Q: What are the two sequences?

A: The target is an N-acetylglucosamine/galactosamine PTS EIIA protein from Lactobacillaceae: MQIIVTGHGQFGTGIESTVKLLAGSIKNVKYIDFTSEMNEDDLAERFASILKKDFHAVFFCDLVGGTPYKQAVLKKDKYDIAVVGGCNVGSLLEIGLQTDLTIATDVHEIAHKLIAATKVGAREFGTYQTQNTASGEDGI

The starting binder is a nanobody, numbered sequentially along its chain: EVQLVESGGGQVETGGSLRLSCQASGSTDSIAFTAWFRQRPGKEREFVATIGTANGRTTYGSSVKGRFTISRDNAKSTVYLQMNSLKPEDTAVYYCYALAQGVLSWGQGTQVTVSS

Structure prediction before any mutation:
């Protein structure tokens, strides 16, 4: 399976630049921008072109309900797709490097892992696990 | 929280080899990846290598590919950087870092000096 990072402007290539800086690359991750020069049909065609190479994908979109998100949802009829909004580079790095996407088979399991990792990684300074037990688990 | 300690730095002649170690402690079972970066004198930080927990997958920076090898010993919670065919341009402070549960942890760095 693959993860497709996509969003408005240079969101896709912006996330890619952070991945390159911190980890070099993540196998089976693609980065697709929806720029001001594109219409939604251009984006849909780019999605179709990368889905032909691997029919199983998790779309990790910048925002729920934007054009990248909606075009990804439209691909569910033909392809094995999970669609997630609220893309975060921390969860992408964690799940993308903790999981072997070349052998993973359940797009919804990966989608749930991305969501959970995003929630864990979103923190205000001074609110960390050693002071609070999130979800009832003991901190170390 | 994950604590990282680098070791194995030192001085070596051009063409020589060194092996750096990054020993992890704490919540090591949650590490998603471990990586090395370096900061050469007067230069910005440079990505060197990464190893993911999935199948030990590795990625290398273009300036070190083919000369450096990153590896992992899970029993010792240690990541290694084998540096071969060293050049004066490889002189830098080398840092390991790891991502675990959304938190990025860094070591203190180890100096590598390659004399011509």
């Amino acid at each position: 399976m693959q993860i497709i990072v996509t969003g408005h402007g240079q969101f896709g290539t912006g996330i890619e630049s952070t991945v390159k800086l911190l980890a070099g690359s993540i196998k089976n991750v693609k980065y697709i921008d929806f720029t001001s020069e594109m219409n939604e049909d251009d984006l849909a065609e780019r999605f179709a072109s990368i889905l032909k190479k691997d029919f199983h994908a998790v779309f990790f979109c910048d925002l729920v309900g934007g054009t990248p998100y909606k075009q990804a949802v439209l691909k569910k009829d033909k392809y094995d797709i999970a669609v997630v909004g609220g893309c975060n580079v921390g969860s992408l790095l964690e799940i993308g490097l903790q999981t072997d996407l070349t052998i993973a088979t359940d797009v919804h399991e990966i989608a749930h892992k991305l969501i959970a990792a995003t929630k864990v990684g979103a923190r205000e300074f001074g609110t960390y696990q050693t002071q609070n037990t999130a979800s009832g688990e003991d901190g170390i | 929280e994950v604590q990282l300690v680098e070791s194995g730095g030192g001085q070596v002649e051009t063409g020589g080899s060194l092996r750096l170690s990054c020993q992890a402690s704490g919540s090591t079972d949650s590490i998603a990846f471990t990586a090395w970066f370096r900061q050469r004198p007067g230069k910005e930080r440079e990505f060197v290598a990464t190893i993911g927990t999935a199948n030990g997958r590795t990625t290398y920076g273009s300036s070190v590919k083919g000369r450096f090898t990153i590896s992992r010993d899970n029993a010792k919670s240690t990541v290694y950087l084998q540096m071969n065919s060293l050049k004066p341009e490889d002189t830098a402070v080398y840092y390991c870092y790891a991502l675990a549960q959304g938190v990025l942890s860094w070591g203190q760095g180890t100096q590598v000096t390659v004399s011509s």

Q: Where is the site?

A: It spans the target's helical residues L22, L93, E94, L97 and Q98, a loop at A23, G24 and S25, and nearby R123. All structures and binding effects here are computed, not measured. Each round is compared with the parent sequence, the best design so far.

Q: How do Y97F and G102A, in CDR3, affect the starting binder?

A: It probably underperforms the parent. Binder Y97 hydrogen-bonds to the backbone of target L22, and G102's backbone to target E94. Phenylalanine lacks the hydroxyl and alanine adds bulk, but the variant cannot be placed reliably, so either could be responsible.

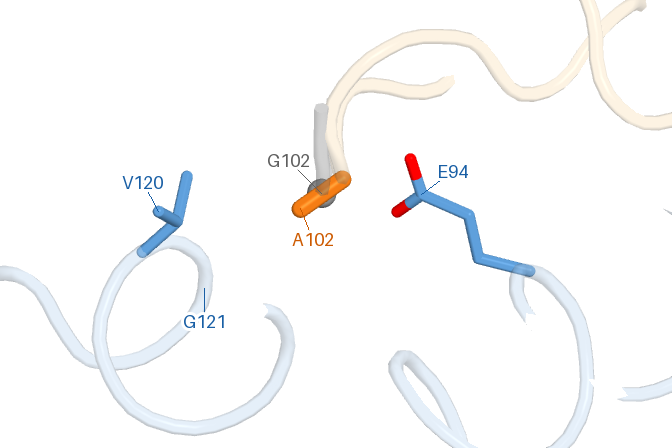
G102A beside target E94, V120 and G121, with the old side chain gray, the new one orange and target residues blue. In every panel, a dashed line is a polar contact in that particular model; the text follows the consensus of the predictions, so the two can differ.

Q: Is binding worse or better with T59V, in CDR2?

A: Neither, by prediction. Valine rests against target G24 just as the similarly shaped threonine does, so that hydroxyl seems to contribute little.

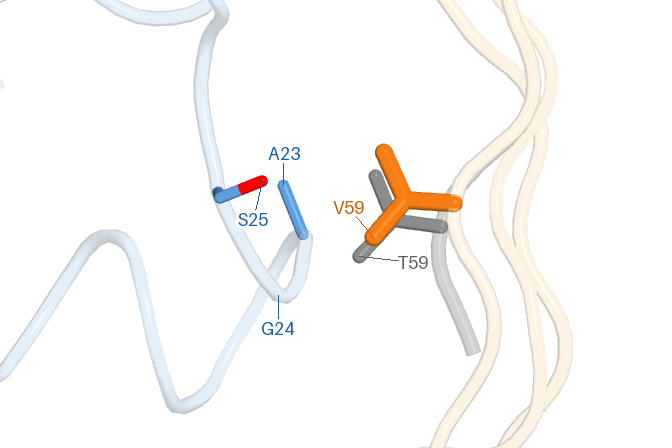
T59V near target A23, G24 and S25.

Q: Is binding gained or reduced with S30G, in CDR1?

A: It is predicted to be unchanged. Either residue only grazes target E94 and Q98. Binder N55 stops leaning on target D100, at no apparent cost.

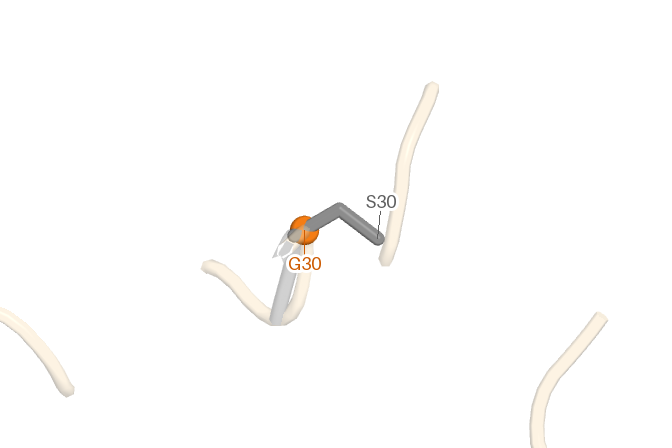
S30G, with the old binder laid onto the new pose and no target residue close enough to draw.

Q: True or false: G52V in CDR2 with V103A in CDR3 would favor binding.

A: True, as modelled, and both swaps enter the parent sequence. Glycine hardly reaches target L97, whereas valine nestles against L97 and Q98, plausibly filling a gap. Position 103 stays marginal to target R123. Binder R57 also loses a like-charge encounter with target K27, so the credit is uncertain.

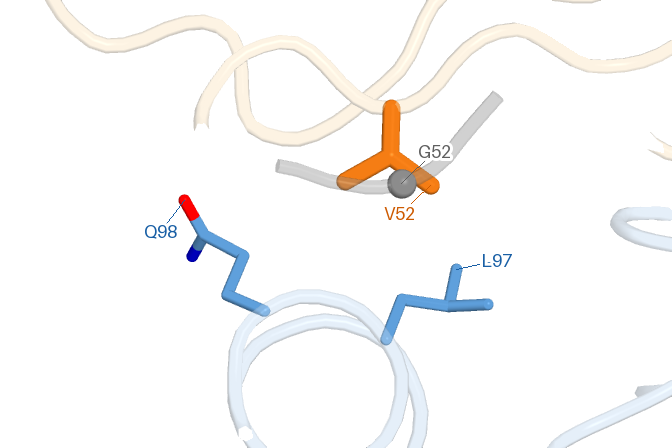
G52V beside target L97 and Q98.

Q: Where does a variant with A32Q in CDR1 and A54S in CDR2 stand?

A: Behind the parent, by prediction. Glutamine adds a hydrogen bond to target E94, while position 54 still just brushes target Q98. However, binder T50 and Q101 lose hydrogen bonds to target A23 and E94, and binder L99 leaves target L93. The longer side chain may displace its neighbors.

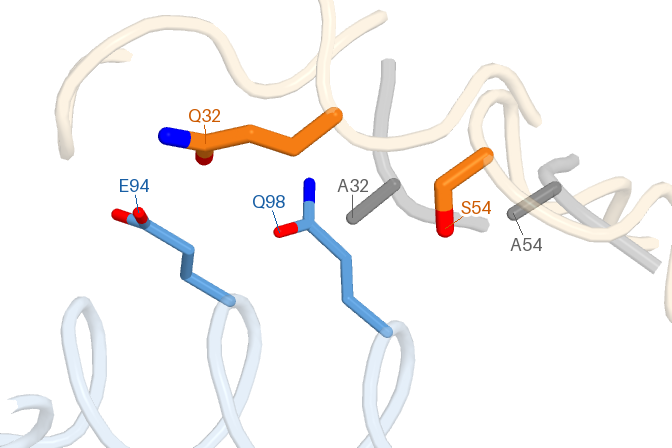
A32Q and A54S near target E94 and Q98.

Q: Is A54L with A103V worth synthesizing for tighter binding?

A: Probably not; predicted binding is about the same. Leucine engages target Q98 no more than alanine does. The restored valine now lies against target R123, without evident benefit.

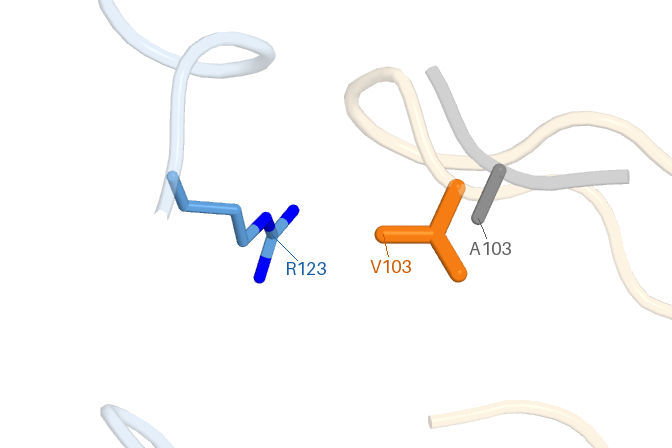
A103V beside target R123.

Q: How do Y97W and G102L affect the binder?

A: It probably underperforms the parent by a wide margin. Tryptophan still touches target L22 but loses tyrosine's hydrogen bond. Leucine presses against target G90, E94 and G121, giving up glycine's backbone bond to E94. Added bulk seems a poor trade for those bonds.

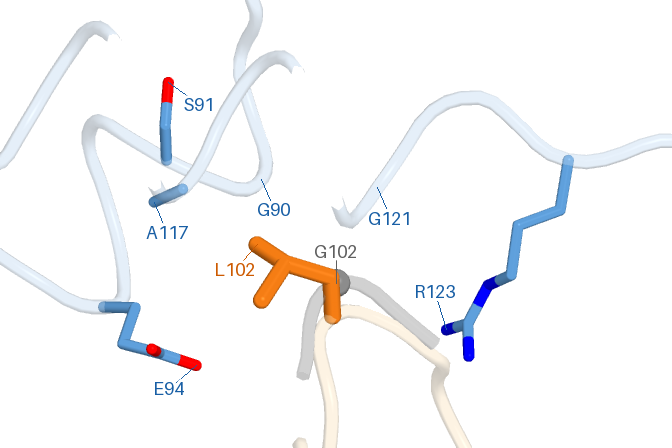
G102L among target G90, S91, E94, A117, G121 and R123.

Q: Is binding worse or better with A54K and T59D?

A: Better, by prediction, and both join the parent sequence. T59 only skims the target loop in this parent, whereas aspartate hydrogen-bonds to the backbone and side chain of S25, a natural fit for a carboxylate. Lysine settles against target Q98, and binder N55 gains a bond to the backbone of target L97. Neither swap can take sole credit.

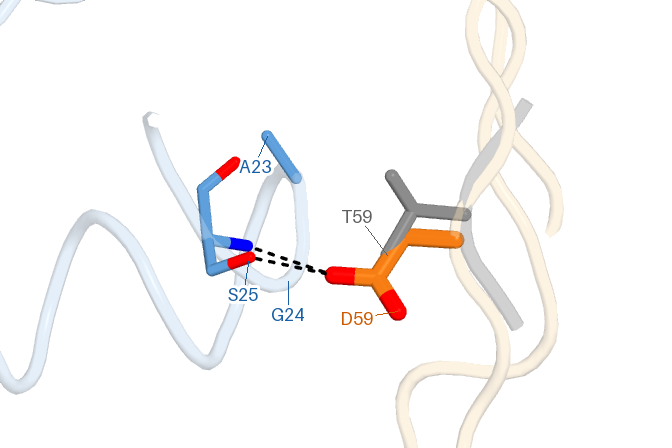
T59D beside target A23, G24 and S25.

Q: Is binding gained or reduced with R57Y, in CDR2, and G102A?

A: Reduced, as modelled. Tyrosine touches target K27 as arginine does. Alanine keeps the backbone bond to target E94 and meets target G90, while binder N55 loses its bond to target L97. The methyl may crowd the site, but the contacts leave the cause unclear.

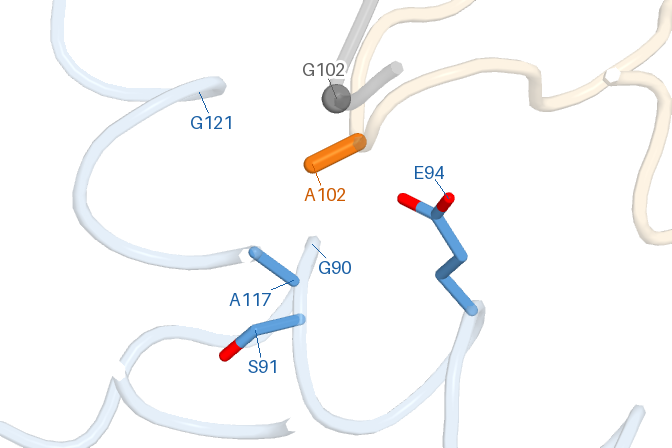
G102A among target G90, S91, E94, A117 and G121.

Q: True or false: F33Y, in CDR1, with V52L would favor binding.

A: False; it is predicted to disfavor binding strongly. Tyrosine gains a hydrogen bond to the backbone of target L22 but loses phenylalanine's contact with A23. Leucine keeps target L97 but loses Q98, and binder T50, K54 and N55 shed contacts too. Two larger side chains may overfill this patch.

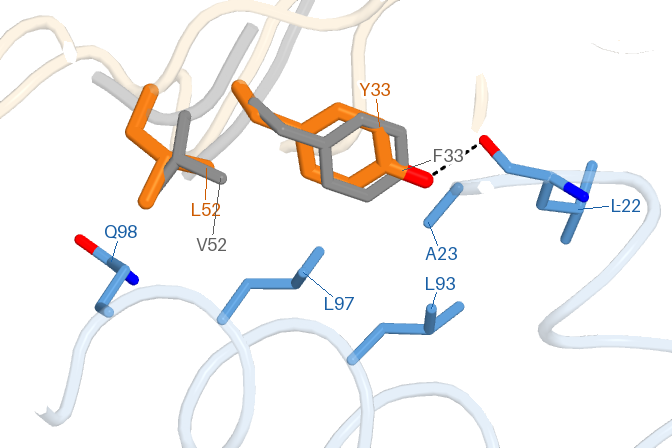
F33Y and V52L near target L22, A23, L93, L97 and Q98.

Q: Where does a variant with D59K and, in CDR3, L99A stand?

A: Far behind the parent, by prediction. Lysine still bonds to target S25 but loses the bond to its backbone, whose NH would need an acceptor. Alanine gives up leucine's snug fit against target L93 and E94. Both losses could matter.

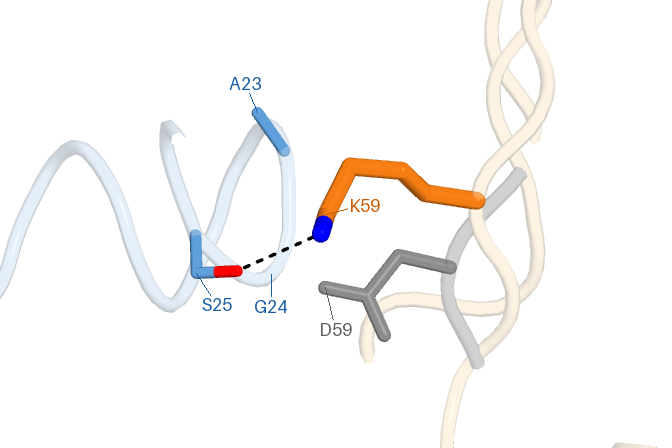
D59K beside target A23, G24 and S25.

Q: Is T50R, in CDR2, worth synthesizing for tighter binding?

A: Likely yes: predicted binding improves, and this becomes the parent sequence. Threonine merely touches target A23. Arginine keeps that contact and hydrogen-bonds to the backbone of A23 and S25. Its reach and multiple donors probably suit the loop's carbonyls, and here the swap acts alone.

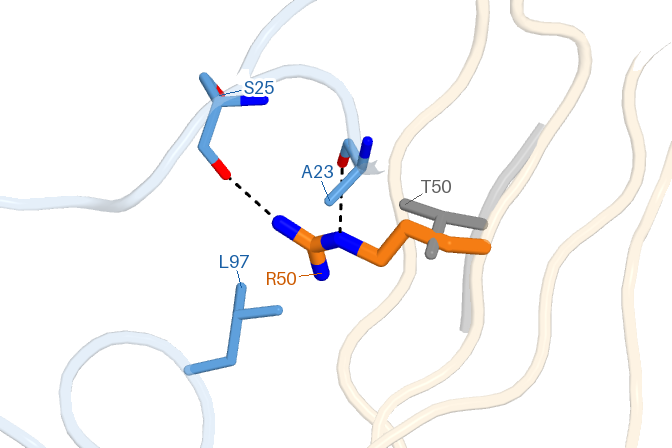
T50R near target A23, S25 and L97.

Q: How do R50Y and D59L affect the binder?

A: It probably falls far short of the parent. Tyrosine lies against target A23 and L97, and leucine scarcely reaches the loop. Both positions lose their hydrogen bonds there, which nonpolar contact apparently cannot replace.

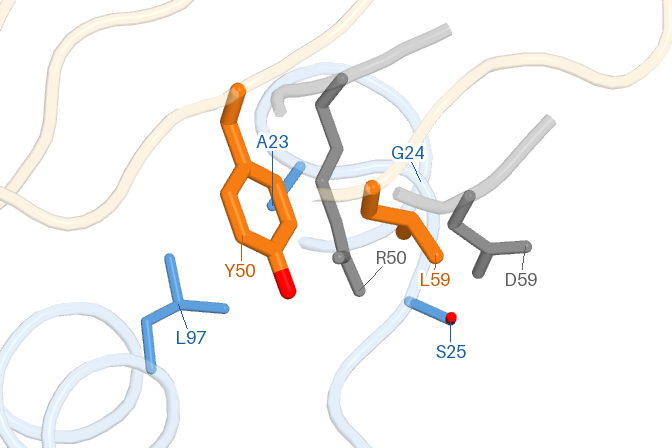
R50Y and D59L near target A23, G24, S25 and L97.

Q: Is binding worse or better with K54N and N55D, in CDR2?

A: Neither, as modelled. K54 is by now only glancing off target Q98, while asparagine bonds to its backbone. Aspartate at 55, lacking a side-chain donor, loses the bond to target L97. Gain and loss may cancel.

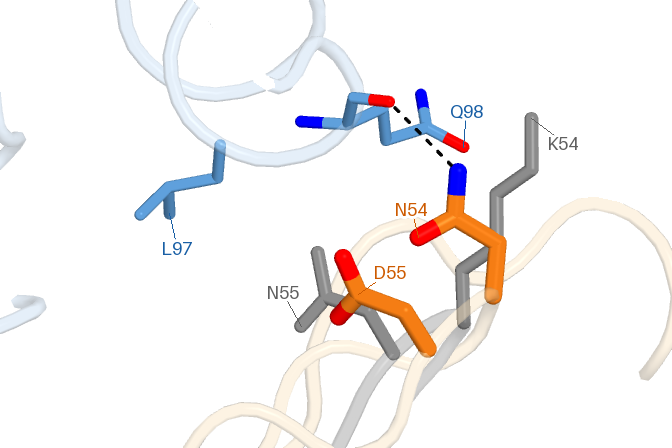
K54N and N55D beside target L97 and Q98.

Q: Is binding gained or reduced with R50I and, in CDR3, Q101S?

A: Reduced, by prediction. Serine preserves glutamine's bonds to target E94 and R123, since these use the binder's backbone. Isoleucine touches target A23 but cannot make arginine's hydrogen bonds, and binder D59 loses its bond to the backbone of target S25. That makes R50I the likelier cause.

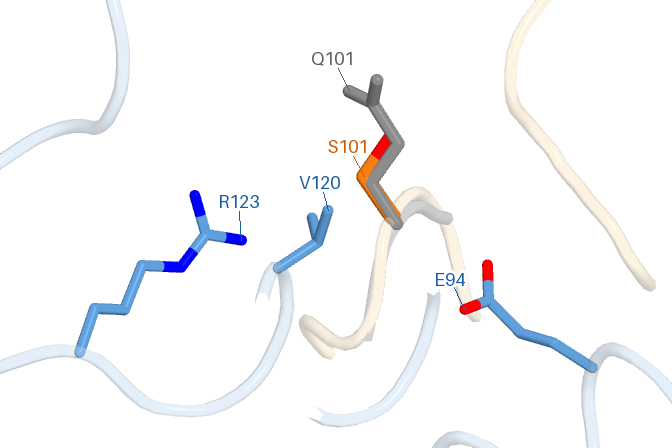
Q101S near target E94, V120 and R123.

Q: True or false: F33L with G102P would favor binding.

A: False; predicted binding is much worse. Leucine replaces a ring resting on target A23, L93 and L97. Proline restricts the backbone and removes its NH where glycine bonds to target E94. No dependable placement emerges, so these explanations are tentative.

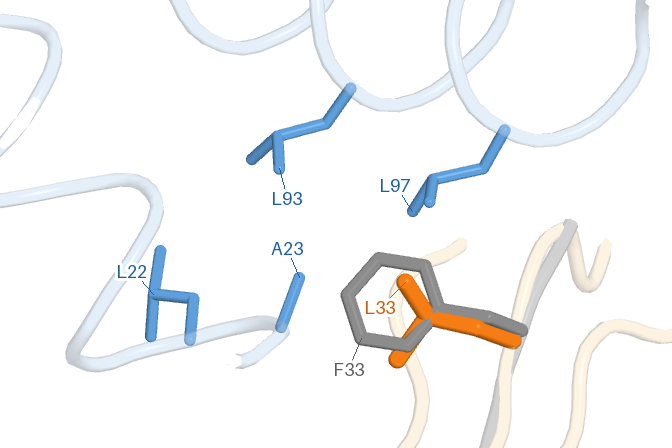
F33L near target L22, A23, L93 and L97.

Q: Which design is best overall?

A: The one carrying T50R, G52V, A54K, T59D and V103A. It is predicted to bind far better than the start, with a confidently modelled interface: EVQLVESGGGQVETGGSLRLSCQASGSTDSIAFTAWFRQRPGKEREFVARIVTKNGRTDYGSSVKGRFTISRDNAKSTVYLQMNSLKPEDTAVYYCYALAQGALSWGQGTQVTVSS

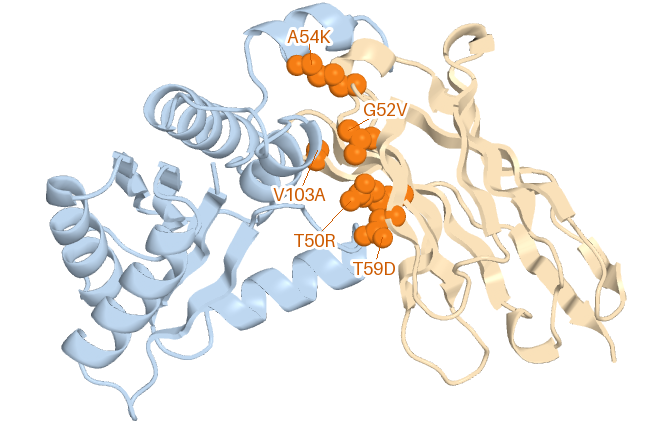
The final complex, with the target pale blue, the binder pale orange and side chains that differ from the start as orange spheres.

Q: What does this target want from a binder?

A: The predictions favor polar partners for the target's A23 to S25 loop: a long donor, arginine, at binder position 50 and a short acceptor, aspartate, at 59. Binder F33, V52 and L99 supply well-fitted hydrophobic contact around target L93 and L97, while framework F47 covers target L21 to G24. Binder Y97 bonds to the backbone of target L22, and the backbone of binder 101 and 102 holds target E94.

Binder positions 30, 54 and 103 look more tolerant. The predictions argue against nonpolar replacements for R50 and D59, extra bulk at 32, 33 or 52, shrinking F33 or L99, and replacing Y97 or G102. These cautions come from paired swaps, so individual blame remains uncertain.